Target, a ricin B lectin domain-containing protein: MVNAQSGLTIAVAGGATGNGGLIVQTGGSGRAQQWRVEDVGAGCYQLANAHSGMAMDNPGGSTGNGTQMQQWSFAPGNINQTWCFYEAGGGLYSIRNRASGLLLAVRAGSSGEGDAVQQWAGDPAAPQPSQSWRLVPA

Starting nanobody, numbered sequentially along the chain: QVQLVESGGGLVQAGGSLRLSCAASGSTSRFIEEGWYRQAPGKQRELVAAIDYKGRILYADSVKGRFTLSRDNAKNTVYLQMNSLKPEDTAVYYCNVFHKRAYWGQGTQVTVSS

Computed backbone of the complex, before any changes:
């Protein structure tokens, strides 16, 4: 997954393997930025980090804009860990958290290595570049 | 701008059935996703069933084969038919629709006695 604004991928900060490891954008390479997709149906998935085995997780099912995503122990069916993908045209996707309804995003204007991957309100059919992702094979 | 009116909850004996309704009113004719969630005391809210704009339906594993989600586009209403109810289905059931943002119903209590 490559962000349309920053050109960076999604990783667990510092290759952390524990609950609460923060999700950041990175230009680096390695297993900490690779995510296995677990299909849960209807265009929705759980995402498991290839390094830690943990799920991309919305902390506590937060509904707040700007909440940084974390990794957490994989829990099948957990809506905090369920991400729905919507085509936005041009090979781009918006990615909605099932618990919050908010889109996976980086902060507007963010392009920095290690900057937070967060959630933010948006239109799944017309996401801003900060809320748009290209899917890149691992 | 979207208002959701839920109905159909109540008390029922195990093995019984209930039908929940959620009528949407307001300025929208299309939702990205519509469905039902539930939350029991001390537990996280969980998805029960959802239908997306392509007509794909997703059920929680715990309700597959017992619950049926349906939609009446003319009435802007989604229904949840709940059959073979079990005590573990006891929860507050919330209607949810999504169009640019999430809208939630007020919740309706479903209580299944043994």
């Amino acid at each position: 997954m490559v962000n349309a604004q920053s050109g960076l991928t999604i990783a667990v900060a510092g290759g952390a393997t524990g609950n609460g490891g923060l999700i950041v954008q990175t230009g680096g390479s390695g297993r900490a930025q690779q995510w296995r997709v677990e299909d849960v149906g209807a265009g929705c998935y759980q995402l498991a980090n290839a390094h830690s085995g943990m799920a991309m997780d919305n902390p506590g099912g937060s509904t707040g804009n700007g909440t940084q995503m974390q990794q957490w122990s994989f829990a099948p069916g957990n809506i905090n860990q369920t991400w729905c993908f919507y085509e936005a045209g041009g090979g781009l996707y918006s990615i909605r958290n099932r618990a919050s309804g908010l889109l996976l995003a980086v902060r507007a204007g963010s392009s920095g290595e290690g900057d937070a991957v967060q959630q933010w309100a948006g239109d799944p059919a017309a996401p801003q570049p900060s809320q748009s992702w290209r899917l890149v094979p691992a | 701008q979207v208002q959701l009116v839920e109905s159909g909850g109540g008390l029922v004996q195990a093995g019984g059935s209930l039908r929940l309704s959620c009528a949407a009113s307001g300025s929208t004719s299309r939702f990205i996703e519509e469905g039902w969630y539930r939350q029991a005391p001390g537990k996280q809210r969980e998805l029960v069933a959802a239908i997306d704009y392509k007509g794909r339906i997703l059920y929680a594993d715990s309700v597959k084969g017992r619950f049926t989600l349906s939609r009446d586009n003319a009435k802007n209403t989604v229904y949840l038919q709940m059959n073979s109810l079990k005590p573990e289905d006891t929860a507050v059931y919330y209607c949810n629709v999504f169009h640019k943002r999430a809208y939630w119903g007020q919740g309706t209590q479903v209580t299944v006695s043994s």

All structures and binding changes described here are computational predictions, not experimental observations.

## Trial 1: Positions 56 and 100

Mutating the binder's arginine 56 to lysine and lysine 100 to threonine is predicted to be deleterious. In the starting design, which remains the parent, Arg56 in CDR2 rests against target Ala42, and Lys100 in CDR3 against target Asp123. The variant cannot be placed reliably on the target, and neither mutation can be singled out as the cause.

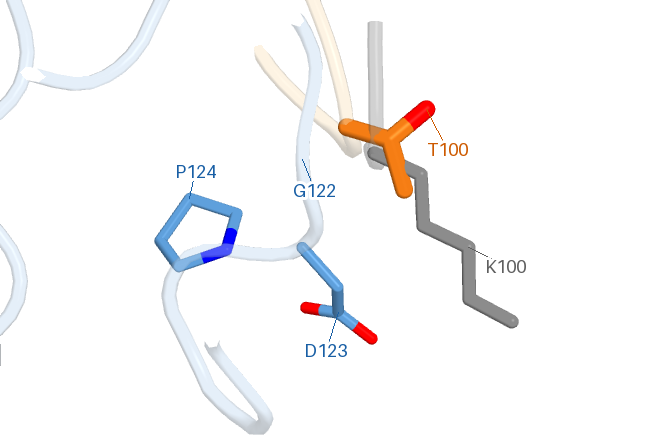
Binder lysine 100 (gray) to threonine (orange), with target Gly122, Asp123 and Pro124 in blue. Throughout, dashed lines are the polar contacts of just the one model drawn; the text goes by what most predictions agree on, which may be fewer bonds.

## Trial 2: Position 98

Changing the binder's phenylalanine 98 to tyrosine underperforms in silico. The parent's CDR3 ring lies against target Arg96, Gly101 and Pro124. Tyrosine adds only a hydroxyl, yet the binding mode becomes uncertain, and the contacts do not explain why.

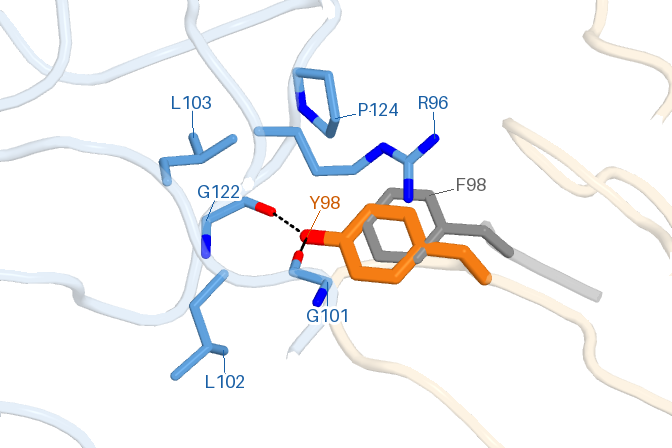
Binder phenylalanine 98 to tyrosine, among target Arg96, Gly101 and Pro124.

## Trial 3: Positions 56 and 58

A binder with arginine 56 to glutamine and leucine 58 to isoleucine underperforms the parent in silico. The original side chains meet target Ala42 and Gly41, respectively. Glutamine removes a charge and isoleucine branches nearer the backbone. Either could disturb the CDR2 fit, but there is no dependable model of the complex to distinguish them.

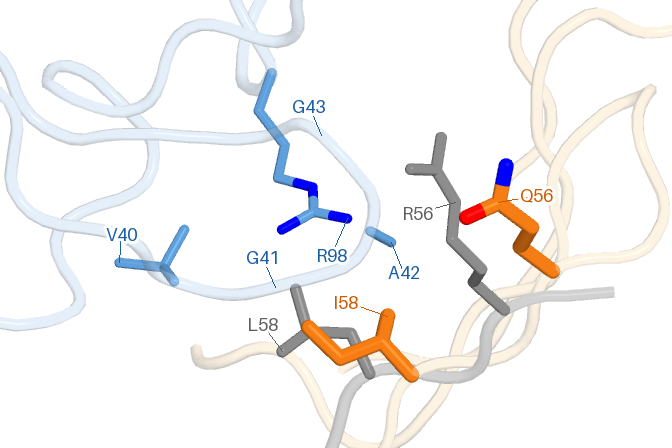
Binder arginine 56 to glutamine and leucine 58 to isoleucine, beside target Val40, Gly41 and Ala42.

## Trial 4: Positions 32 and 100

Together, the binder mutations isoleucine 32 to proline and lysine 100 to leucine are predicted to be deleterious. Ile32 in CDR1 normally contacts target Tyr86, and Lys100 lies along target Asp123. The new contacts are unresolved. Proline may distort CDR1, while leucine offers an acidic neighbor no complementary charge.

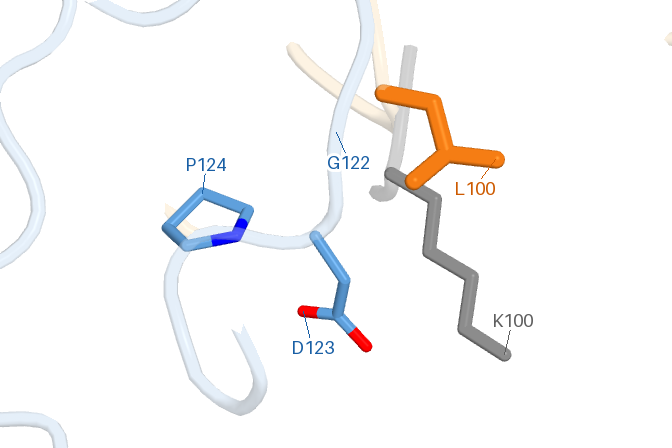
Binder lysine 100 to leucine, near target Gly122, Asp123 and Pro124.

## Trial 5: Positions 58 and 98

The binder's leucine 58 is mutated to serine and phenylalanine 98 to proline, and the pair underperforms in silico. Both mutations shrink hydrophobic side chains, one facing target Gly41 and the other target Arg96, Gly101 and Pro124. Loss of the aromatic ring is a plausible cause, although the variant has no well-defined bound structure.

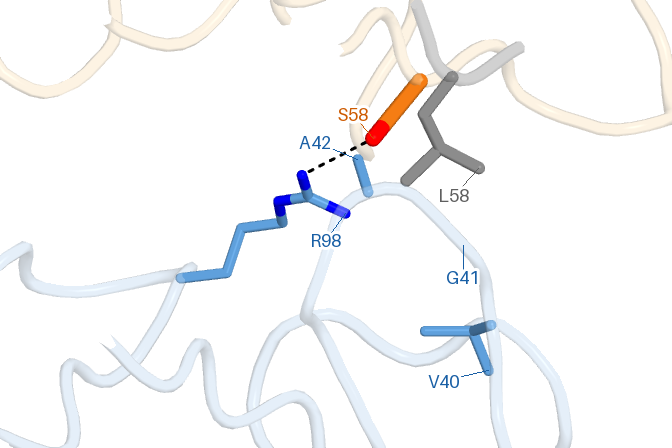
Binder leucine 58 to serine, with target Val40, Gly41, Ala42 and Arg98.

## Trial 6: Positions 33 and 98

Mutating the binder's glutamate 33 to leucine and phenylalanine 98 to isoleucine is predicted to be deleterious. In the parent, Glu33 in CDR1 forms salt bridges with target Arg96 and Arg98, and the binder's Phe98 also leans on that same Arg96. No reliable complex emerges for the variant. Leucine cannot balance the arginines and isoleucine lacks a flat ring, so both may contribute.

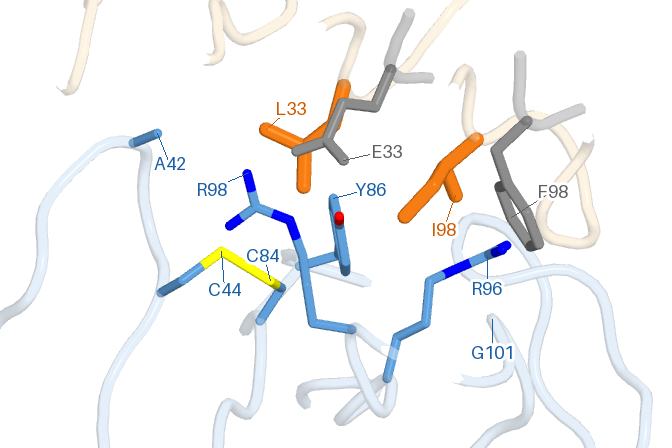
Binder glutamate 33 to leucine and phenylalanine 98 to isoleucine, near target Tyr86, Arg96, Arg98 and Gly101.

## Trial 7: Position 52

The single binder mutation aspartate 52 to tyrosine underperforms in silico, so the starting design is still the parent. Asp52 in CDR2 only grazes target Ala42. A bulky ring may not fit here, though the variant's placement is too uncertain to show this.

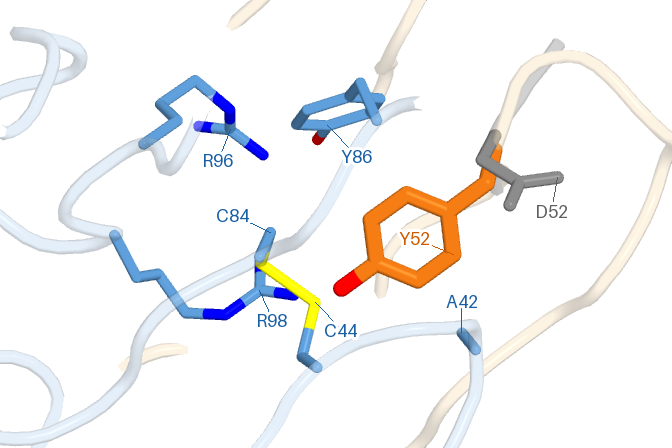
Binder aspartate 52 to tyrosine, overlaid on the parent's pose, with target Ala42, Cys44, Cys84 and Tyr86.

## Trial 8: Position 102

Changing the binder's alanine 102 to asparagine is predicted to be strongly beneficial. Ala102 in CDR3 has no persistent contact with the target, whereas the longer, polar asparagine hydrogen-bonds to the backbone of target Ser100. Binder Ile32 also gains contact with target Pro124, suggesting that the mutation helps seat the neighboring loop as well. This variant becomes the parent.

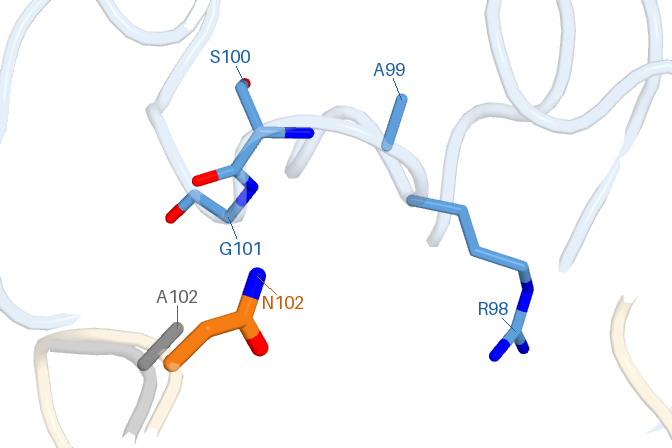
Binder alanine 102 to asparagine, beside target Ala99, Ser100 and Gly101.

## Trial 9: Positions 58 and 98

With leucine 58 to arginine and phenylalanine 98 to leucine, the binder underperforms the new parent by a wide margin in silico. The parent's Leu58 only brushes target Val40, Gly41, Ala42 and Arg98, while its Phe98 sits against target Arg96, Gly101 and Pro124. The variant's binding mode is unresolved. Possible causes are the missing ring and a new positive charge near target Arg98.

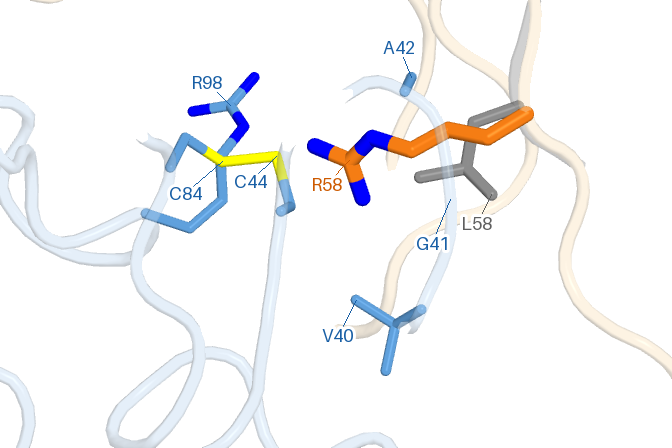
Binder leucine 58 to arginine, with target Val40, Gly41, Ala42 and Arg98.

## Trial 10: Positions 32 and 98

The binder mutations isoleucine 32 to phenylalanine and phenylalanine 98 to glutamine are predicted to be strongly deleterious in combination. Phe32 keeps the contacts with target Tyr86 and Pro124 and extends to Ala125. Binder Gln98 touches and hydrogen-bonds to target Arg96, but gives up the ring's contacts with Gly101 and Pro124. The added interactions may not compensate for that lost packing, although neither mutation is tested alone.

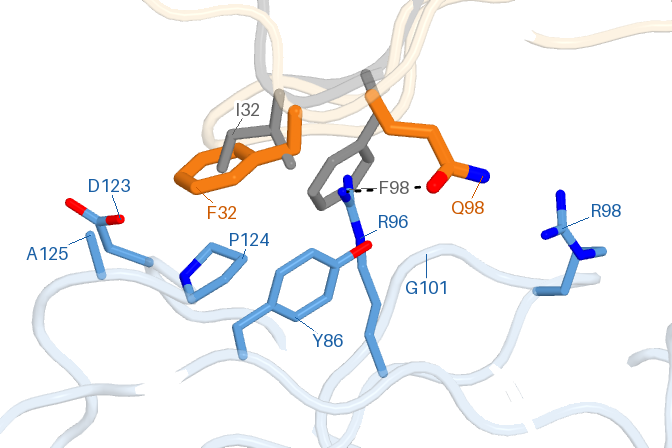
Binder isoleucine 32 to phenylalanine and phenylalanine 98 to glutamine, with target Tyr86, Arg96, Gly101, Pro124 and Ala125.

## Trial 11: Position 52

Mutating the binder's aspartate 52 to asparagine is predicted to be neutral, and the parent is retained. The amide can donate a hydrogen bond, and it converts a glancing contact with target Ala42 into a bond to that residue's backbone. This brings no clear advantage in the present background.

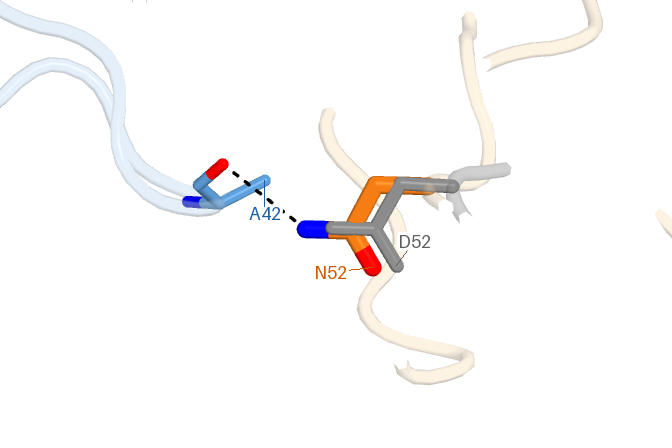
Binder aspartate 52 to asparagine, next to target Ala42.

## Trial 12: Positions 56 and 58

A binder carrying arginine 56 to lysine and leucine 58 to methionine greatly underperforms in silico. In the parent, Arg56 lies against target Ala42 and Leu58 is only marginally engaged. The variant finds no dependable placement, and the contacts do not account for so large an effect from conservative mutations. Every variant replacing Arg56 has fared worse, but always with a second mutation present.

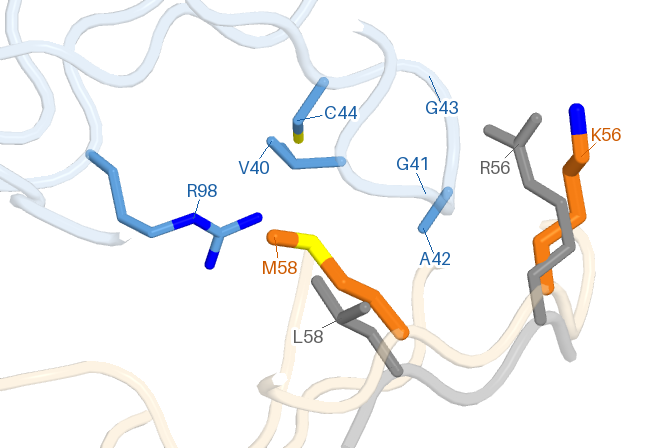
Binder arginine 56 to lysine and leucine 58 to methionine, near target Val40, Gly41, Ala42 and Gly43.

## Trial 13: Positions 58 and 98

Combining leucine 58 to alanine with phenylalanine 98 to tyrosine gives a binder that outperforms the parent in silico. The small Ala58 settles against target Gly41, which leucine only skimmed. Tyr98 preserves the ring contacts with target Arg96, Gly101 and Pro124 and adds a hydrogen bond to the Gly101 backbone.

Elsewhere, binder Asp52 now rests on target Ala42 and binder Lys100 forms a salt bridge with target Asp123, while binder Asn102 loses its bond to target Ser100. Because the same tyrosine underperforms alone in trial 2, its effect appears to depend on context, possibly on Ala58, Asn102 or both. Both mutations are carried forward.

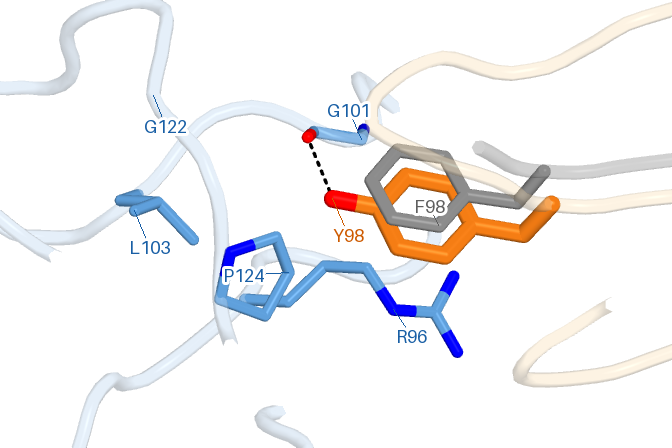
Binder phenylalanine 98 to tyrosine, with target Arg96, Gly101, Leu103 and Pro124.

## Trial 14: Positions 52 and 55

Mutating the binder's aspartate 52 to asparagine and glycine 55 to aspartate is predicted to be beneficial. Asn52 stays against target Ala42 and adds a hydrogen bond to its backbone. Position 55 makes no lasting target contact before or after, but the adjacent Lys54 gains a salt bridge with target Glu87.

Asp55 may act indirectly by shaping CDR2. However, the parent has changed since Asn52 was neutral in trial 11, so the gain cannot be assigned to either mutation. The double mutant becomes the parent.

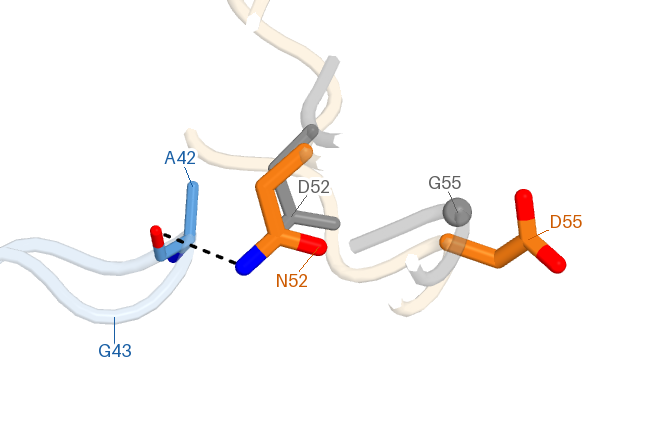
Binder aspartate 52 to asparagine and glycine 55 to aspartate, with target Ala42 and Gly43.

## Trial 15: Positions 58 and 98

The binder mutations alanine 58 to aspartate and tyrosine 98 to glutamine are together predicted to be strongly deleterious, and are not kept. Asp58 maintains contact with target Gly41 and adds a salt bridge to target Arg98, while binder Asn102 comes to touch target Gly101. Binder Gln98, however, retains only target Arg96, losing the packing against Gly101 and Pro124 along with the backbone hydrogen bond. The salt bridge from binder Lys100 to target Asp123 also disappears. As in trial 10, a new polar interaction seems a poor exchange for the aromatic ring.

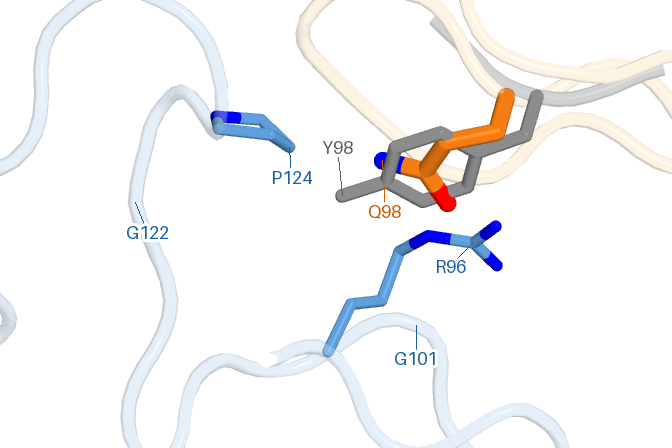
Binder tyrosine 98 to glutamine, among target Arg96, Gly101, Gly122 and Pro124.

## Best design and target preferences

The best design is that of trial 14, which far outperforms the starting nanobody in silico and has a confidently modelled interface. It carries aspartate 52 to asparagine, glycine 55 to aspartate, leucine 58 to alanine, phenylalanine 98 to tyrosine and alanine 102 to asparagine.

Final sequence: QVQLVESGGGLVQAGGSLRLSCAASGSTSRFIEEGWYRQAPGKQRELVAAINYKDRIAYADSVKGRFTLSRDNAKNTVYLQMNSLKPEDTAVYYCNVYHKRNYWGQGTQVTVSS

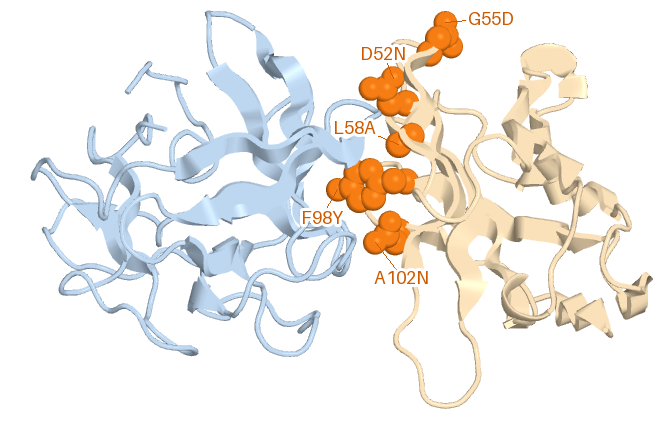
The final complex, with the target in pale blue, the binder in pale orange and the mutated side chains as orange spheres.

In CDR3, the predictions favor an aromatic residue at position 98 that spans target Arg96, Gly101 and Pro124, with tyrosine succeeding alongside binder Ala58 and Asn102. They also favor lysine at 100, opposite target Asp123, and asparagine at 102. The latter gives the only large gain from a single mutation, although its initial hydrogen bond does not persist.

In CDR1, the favored design keeps an acidic Glu33 against target Arg96 and Arg98, and a hydrophobic Ile32 against target Tyr86 and Pro124. In CDR2, it fits a compact, polar Asn52, a long Arg56 and a small Ala58 around target Gly41 and Ala42, with Lys54, next to Asp55, pairing with target Glu87. Other contacts are modelled but untested by mutation: binder Tyr53 with target Tyr86, framework Tyr37 with target Ile79 and Arg98, framework Leu47 with target Arg98, and framework Gln44 with target Asn78 and Asn80.

The predictions disfavor tyrosine at binder position 52. On the less direct evidence of paired mutations, they also disfavor a nonaromatic residue at 98 and the replacements tried for Ile32, Glu33, Arg56 and Lys100. Overall, they favor adding polar contacts while preserving the existing aromatic packing and charge pairs.